# Substitutions in a minibinder against LptA

The target is the lipopolysaccharide export system protein LptA from Haemophilus influenzae.

Target sequence: LKDDVNQPINIVSDNQSLDMEKSVVTFTDNVVITQGSIVIKANKVVITRPAEKSGKKETVEAFGTPVTFHQQLDNGKPVDGKANKVHYDLGNEFLTLTNNAELKQLDSKINGSVITYDVKKQQLKANGNGKSRVTTVLIPSQLQQAKGK

Starting binder sequence: SDIRVRMEISPDGRTATVTVERDGNTLTQIVTKLDDNGRYRNTITFFGSDHDALFDLIVEAYRRVLEAIRLLN

Predicted starting complex, target first:
């Protein structure tokens, strides 16, 4: 949903730890992150404080085999992703799926080593390296969805 | 400047809630719950649309929880 990025961020885990010297908080075991309709499931989530002079917000990284991502689109259709690493840049509102990455909208899916997804615009944003590999299955409902965009 | 942290323990002793507030607005809440199987579940929620300083809020919440536990023991 378009308003997902404005919703509270909720993190549930079995264990958590804090490293004050490295400015890192780690969540482990059965980790679930939610923000509105956005759901990320992982084995480990790490929150890191950015360098003070960068002007960037904290970052959230998720690790698993795989990490899964889900978002409900404004049209009522889901987006589902998976990768071994997911990085959520809260400042730019992008998810970057890395290592065996897959992003699926209905019956269309994209595979690649790195996929960037814009959670606010709810759309695939190819990064500058263009290395995504696409496998497409055409079904009538996806043709209607693509037409509406 | 007006950050407040409070801790509440449920009457049965199985739920601890730490709430971080600024000027009466909740910024962060940590809920630790002991289930019937003796396992802890931790939930942390960051409120609001601007998630600046997420790390600092987590650090302050954890520090206050540790201090509260030490004072109870």
């Amino acid at each position: 949903l378009k308003d997902d990025v404005n919703q509270p961020i909720n993190i549930v885990s079995d264990n958590q730890s804090l490293d004050m010297e490295k400015s890192v908080v780690t969540f482990t075991d059965n980790v679930v992150i939610t923000q509105g309709s956005i759901v990320i499931k992982a084995n480990k989530v790490v929150i890191t404080r950015p360098a003070e002079k960068s002007g960037k917000k904290e970052t959230v990284e998720a690790f698993g085999t795989p990490v899964t991502f889900h978002q409900q689109l404004d049209n009522g259709k889901p987006v589902d992703g998976k990768a071994n690493k997911v990085h959520y840049d809260l400042g730019n509102e992008f998810l970057t799926l890395t290592n065996n990455a897959e992003l699926k909208q209905l019956d269309s899916k994209i595979n690649g080593s790195v996929i960037t997804y814009d959670v606010k615009k709810q759309q695939l944003k190819a990064n500058g390296n263009g290395k995504s590999r696409v496998t497409t299955v055409l079904i009538p409902s996806q043709l209607q969805q693509a037409k509406g965009k | 400047s007006d950050i407040r942290v409070r801790m509440e323990i449920s009457p049965d002793g199985r739920t601890a809630t730490v709430t971080v507030e600024r000027d009466g607005n909740t910024l962060t809440q940590i809920v630790t719950k002991l289930d019937d199987n003796g396992r802890y579940r931790n939930t942390i929620t960051f409120f609001g649309s601007d998630h600046d300083a997420l790390f600092d809020l987590i650090v302050e919440a954890y520090r206050r929880v540790l201090e509260a536990i030490r004072l109870l023991n």

Every structure and every effect on binding described here comes from computation, not from an experiment.

## Trial 1: N42->T/T45->M/R63->F

Does N42->T/T45->M/R63->F help or harm binding?

Prediction: It harms binding. Binder positions 42 and 45 lie on strand 4, and 63 lies on the helix. The substitutions at 45 and 63 trade polar groups for hydrophobic ones. Neither the variant nor the starting design settles convincingly on the target, so contacts cannot explain the loss. The starting design remains the running best.

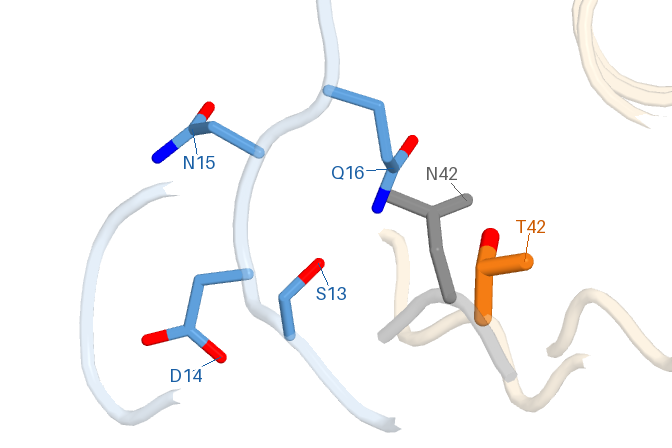
N42->T is shown with target S13, D14, N15 and Q16, with the old side chain gray, the new one orange and the target residues blue. The close-ups each come from a single predicted structure, whose polar contacts are dashed; the description keeps to bonds found in a majority of the models.

## Trial 2: G48->Y/V59->W

Does the binder bind the target better with G48->Y/V59->W?

Prediction: No, worse. Large aromatic side chains replace a flexible loop glycine and a compact helix valine in the binder. The added bulk may be hard to accommodate, but without a reliable bound structure that is only a guess. Neither substitution is kept.

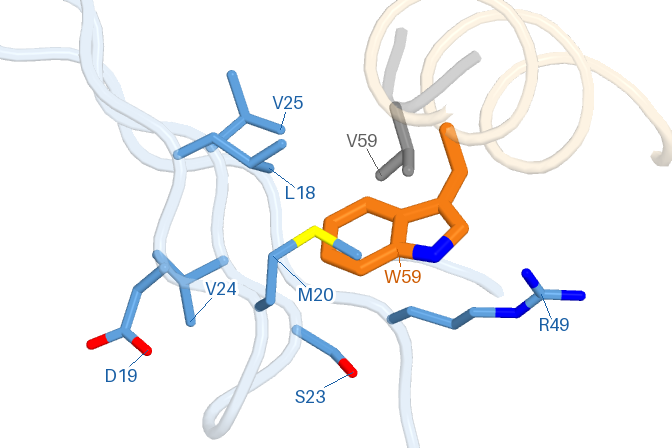
V59->W is shown with nearby target residues, including L18, M20, V25 and R49.

## Trial 3: S49->T/D52->Q

How does the S49->T/D52->Q variant bind compared with the running best?

Prediction: It binds about as well. The binder gains a methyl group at loop position 49 and loses a negative charge at helix position 52. Its placement on the target is still uncertain, leaving no contacts to compare, and the starting design stays.

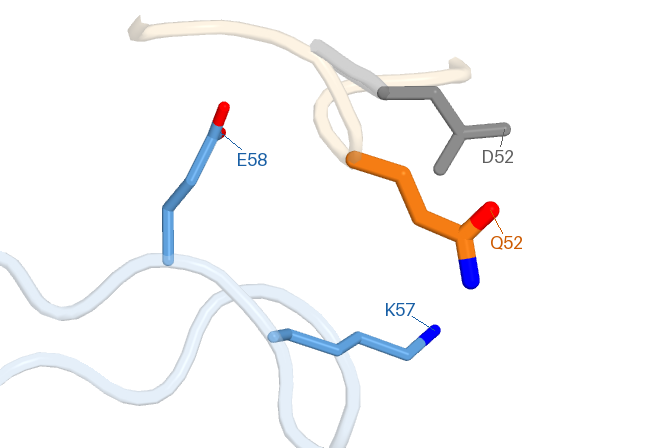
D52->Q is shown with target K57 and E58.

## Trial 4: I44->V/I58->L

Does the I44->V/I58->L variant lose affinity for the target?

Prediction: No, it gains affinity, and a definite binding mode emerges. On strand 4, binder V44 forms a backbone-to-backbone hydrogen bond with target I11, as paired strands do, and rests against target F27. On the helix, binder L58 meets target V25.

Valine is a shorter residue that still suits strands, while leucine generally suits helices better than isoleucine does. Either change may improve the fit to this hydrophobic surface, but their effects cannot be separated. Both are carried forward.

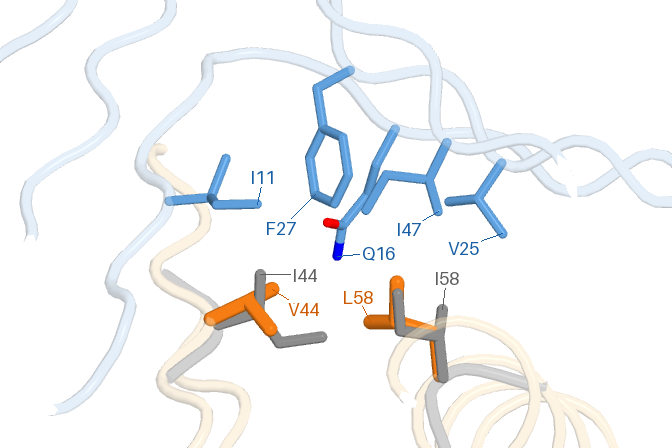
I44->V/I58->L is shown with target I11, Q16, V25, F27 and I47.

## Trial 5: I30->N/N42->V/H51->R

How would I30->N/N42->V/H51->R change the interaction with the target?

Prediction: It would strengthen it greatly. Binder V42 keeps the backbone pairing with target S13 and the contact with target Q16. It gives up the asparagine's hydrogen bond to the backbone of target D14 and now also lies against target N15. On the helix, binder R51 covers target I9 as histidine does, but also reaches the backbone of target V5 with a hydrogen bond. On strand 3, binder I30 only grazes target Q16, and its replacement makes no lasting contact.

Elsewhere, hydrogen bonds appear from binder Q29 to target Q16, from the binder V44 backbone to target N10, and from binder Y62 to the target Q16 backbone. Binder R41 loses its contacts with target S13 and N30, and the binder L54 backbone loses its bond to target E58. Valine's preference for strands and arginine's reach are plausible causes of the gain, though neither is tested alone. All three substitutions are kept.

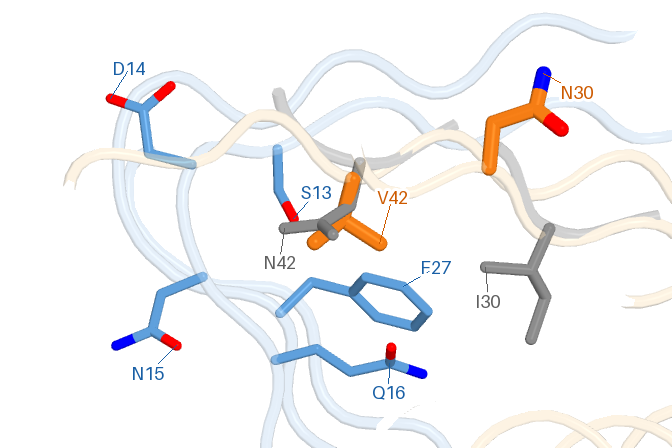
N42->V/I30->N is shown with target S13 through Q16 and F27.

## Trial 6: Y40->P

Does Y40->P help or harm binding?

Prediction: Neither, really. Binder Y40, on strand 4, only brushes target S13 and D14. Proline sits against target D14, and binder R39 gains packing and a salt bridge with that same aspartate. Proline lacks a backbone NH and often strains a strand, which might offset these contacts. The running best keeps its tyrosine.

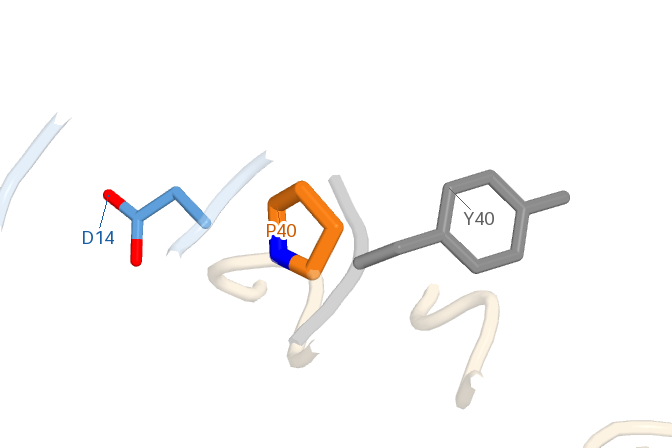
Y40->P is shown with target D14.

## Trial 7: F46->Y/D52->S/L71->H

Does the binder bind the target better with F46->Y/D52->S/L71->H?

Prediction: Yes, better. Binder position 46, on strand 4, pairs its backbone with target I9 whichever ring it carries. On the helix, binder D52 makes glancing contact with target E58, and the serine that replaces it skims target R49 and E58. Binder position 71 has no lasting contact before or after.

Removing a negative charge near a glutamate may ease repulsion, but the contacts change too little to establish a cause. All three substitutions join the running best.

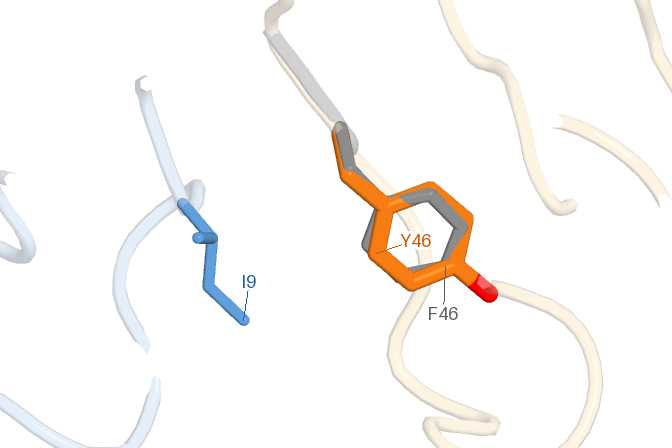
F46->Y is shown with target I9.

## Trial 8: Y40->P

How does the Y40->P variant of the present running best bind compared with its parent?

Prediction: It binds much as its parent does. Proline again rests on target D14, replacing the tyrosine's faint contacts. Binder Y46 gains packing with target I9, and binder R63 with target L18. Binder R51 gains a hydrogen bond to target Y88 but loses its bond to the target V5 backbone and its contact with target L90. These shifts seem to cancel, and the proline is not adopted.

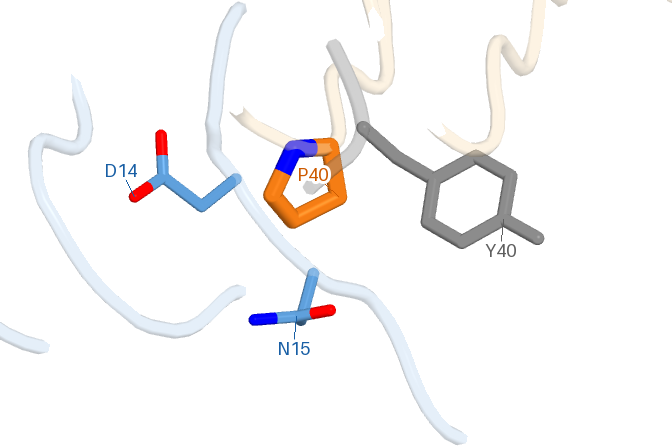
Y40->P is shown with target D14 and N15.

## Trial 9: A61->G

Does the A61->G variant lose affinity for the target?

Prediction: No, affinity is essentially preserved. Binder position 61 is on the helix, and neither residue engages the target consistently. Glycine tends to loosen helices, but no clear cost shows here. The running best retains alanine.

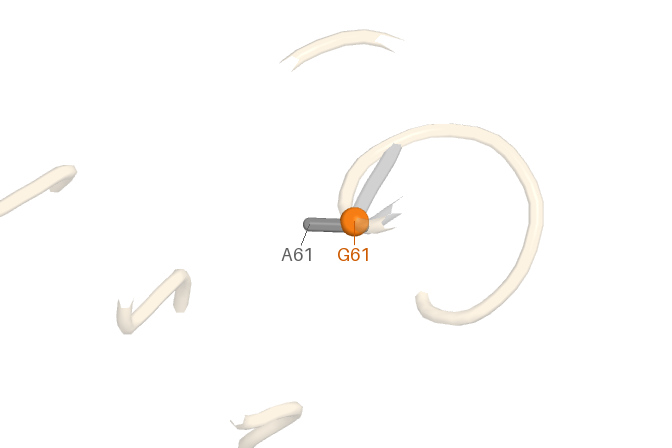
A61->G is shown, with no target residue close enough to draw.

## Trial 10: Y46->F/S52->D/L54->F

How would Y46->F/S52->D/L54->F change the interaction with the target?

Prediction: It would weaken it. Binder F46 keeps the backbone bond to target I9 and also packs against it. On the helix, binder F54 meets target I47, whereas leucine only grazes target E58 and L90. Binder R41 gains a salt bridge to target D14.

Against these gains, the restored binder D52 puts a negative charge near target E58, binder F55 loses contact with target V24, and binder V59 loses contact with target M20. Repulsion would agree with trial 7, although the larger ring at 54 may also disturb helix packing. Removing the same charge brings no gain in trial 3, perhaps because that design has no settled interface. The running best is unchanged.

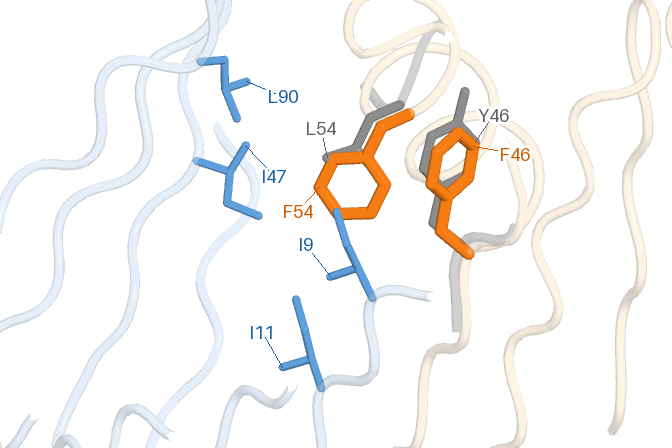
Y46->F/L54->F is shown with target I9, I11, I47 and L90.

## Trial 11: L66->K

Does L66->K help or harm binding?

Prediction: It helps. Neither leucine nor lysine at this binder helix position holds a steady contact with the target, and binder Y62 loses its hydrogen bond to the target Q16 backbone. The contacts therefore do not explain the gain. Lysine might suit the site if it faces solvent. The substitution is carried forward.

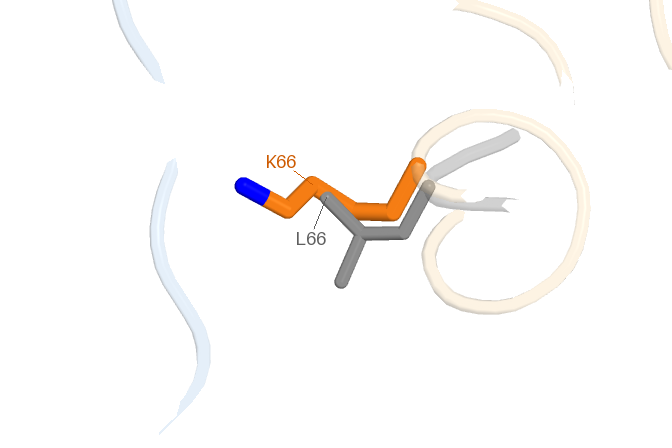
L66->K is shown, with no target residue near enough to appear.

## Trial 12: V42->Q/T43->W/Y46->R

Does the binder bind the target better with V42->Q/T43->W/Y46->R?

Prediction: No, far worse. All three positions lie on binder strand 4. In the running best, binder V42 and Y46 pair with the backbones of target S13 and I9, and binder T43 lies against target V12. The variant no longer has a dependable bound position.

Backbone pairing probably relies on side chains that hold the strand in shape and fit beside their neighbours. Replacing branched valine and threonine, adding a bulky indole or introducing a charge could each upset it. All three substitutions are dropped.

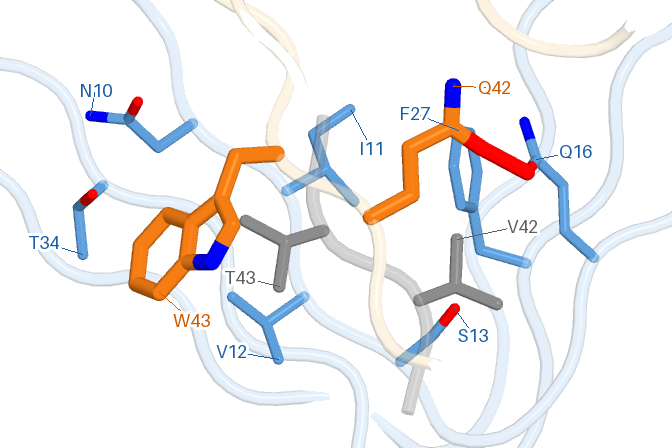
V42->Q/T43->W is shown with target N10 through S13, Q16, F27 and T34.

## Trial 13: T28->L

How does the T28->L variant bind compared with the running best?

Prediction: It binds more weakly. Binder position 28, on strand 3, makes no lasting target contact with either side chain, so the effect appears indirect. Hydrogen bonds from binder Q29 to target Q16 and from the binder V44 backbone to target N10 disappear, as does the packing of binder R41 against target V12.

In exchange, binder N30 bonds to target Q16, binder S52 meets target K57, and the binder L54 backbone bonds to target E58. Threonine favors strands and may keep the sheet better aligned with the target. It stays.

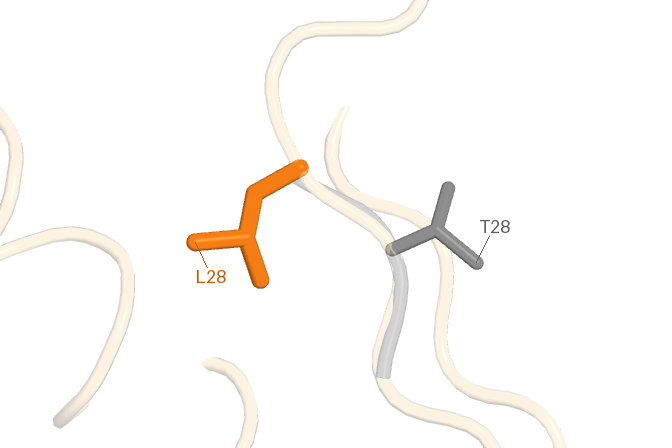
T28->L is shown, with no target residue within drawing range.

## Trial 14: R41->Q/D56->E/V59->M

Does the R41->Q/D56->E/V59->M variant lose affinity for the target?

Prediction: Yes, much affinity is lost. Yet each new binder residue keeps the old partners: Q41 on strand 4 touches target V12, E56 on the helix forms a salt bridge with target R49, and M59 rests on target L18 and M20.

The losses lie elsewhere. Binder R51 gives up its hydrogen bond to the target Q7 backbone, and binder F55 parts from target I47 and T48. Longer side chains at 56 and 59 may displace the helix, though the lost charge at 41 could also matter. None of the substitutions is kept.

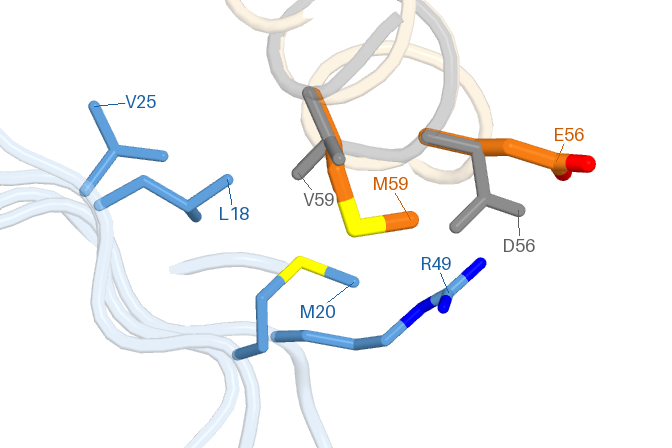
V59->M/D56->E is shown with target L18, M20, V25 and R49.

## Trial 15: R41->Y/V59->Y/R63->M

How would R41->Y/V59->Y/R63->M change the interaction with the target?

Prediction: It would weaken it sharply. Binder Y41 still meets target V12, while binder Y59 keeps target L18 but loses target M20. Binder M63 settles on target L18, where arginine only skims target L18 and M20.

Along the paired strands, contacts vanish between binder V42 and target N15, binder T43 and target V12, and the binder V44 backbone and target N10. Binder R22 also comes near the like-charged target K57. A new hydrogen bond from binder Y40 to the target Q16 backbone and packing of binder Y46 on target I9 do not compensate. Excess bulk at 59 would fit trials 2 and 14 too, but that position never changes alone. The running best stands.

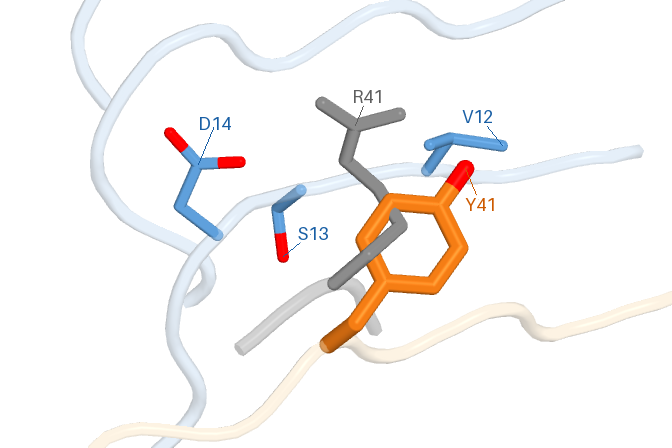
R41->Y is shown with target V12, S13 and D14.

## The final design

The overall best is the design from trial 11, which carries I30->N/N42->V/I44->V/F46->Y/H51->R/D52->S/I58->L/L66->K/L71->H. It is predicted to bind far better than the starting design, with a confidently modelled interface.

Final binder sequence: SDIRVRMEISPDGRTATVTVERDGNTLTQNVTKLDDNGRYRVTVTYFGSDRSALFDLLVEAYRRVKEAIRHLN

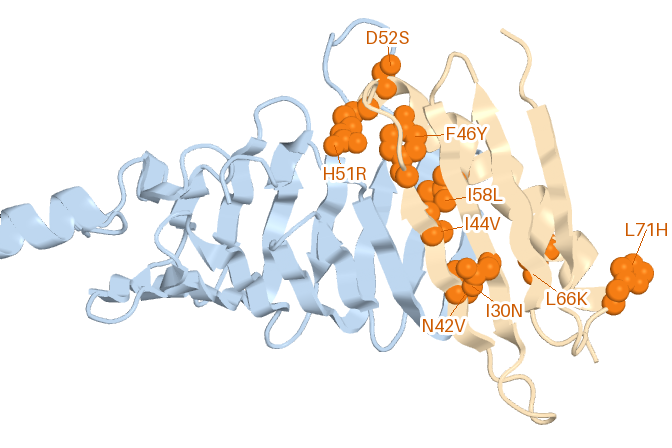
The whole final complex is shown with the target pale blue, the binder pale orange and the side chains that differ from the start as orange spheres.

## What LptA wants from a binder

The predictions favor a binder strand that pairs with the target's own, with the backbones of binder V42, V44 and Y46 bonded to target S13, I11 and I9. Compact, branched side chains appear to suit binder positions 42 to 44, which lie against target V12, N15, Q16 and F27, and an aromatic residue fits at binder position 46. Polar binder Q29 and T45 add hydrogen bonds to target Q16 and N10.

They also favor a hydrophobic helix face alongside that strand. Binder F55 spreads over a patch that includes target V24, V25 and I47, binder L58 covers target V25 and F27, binder V59 meets target L18 and M20, and binder Y62 lies along target Q16 to L18. Among the charged residues, the long binder R51 reaches the backbone of target V5 and Q7, and the short binder D56 pairs with target R49. Away from direct contact, single substitutions favor threonine at binder position 28 and lysine at 66, each over leucine.

The predictions argue against long or bulky replacements at binder positions 42 and 43, a positive charge at 46, larger residues at 59, replacing the arginine at 41, and an acid at 52 beside target E58. Each of these cautions is an inference from combined substitutions. Added contacts are also no guarantee of tighter predicted binding, since several variants gain some, lose others along the strand or helix, and fare worse.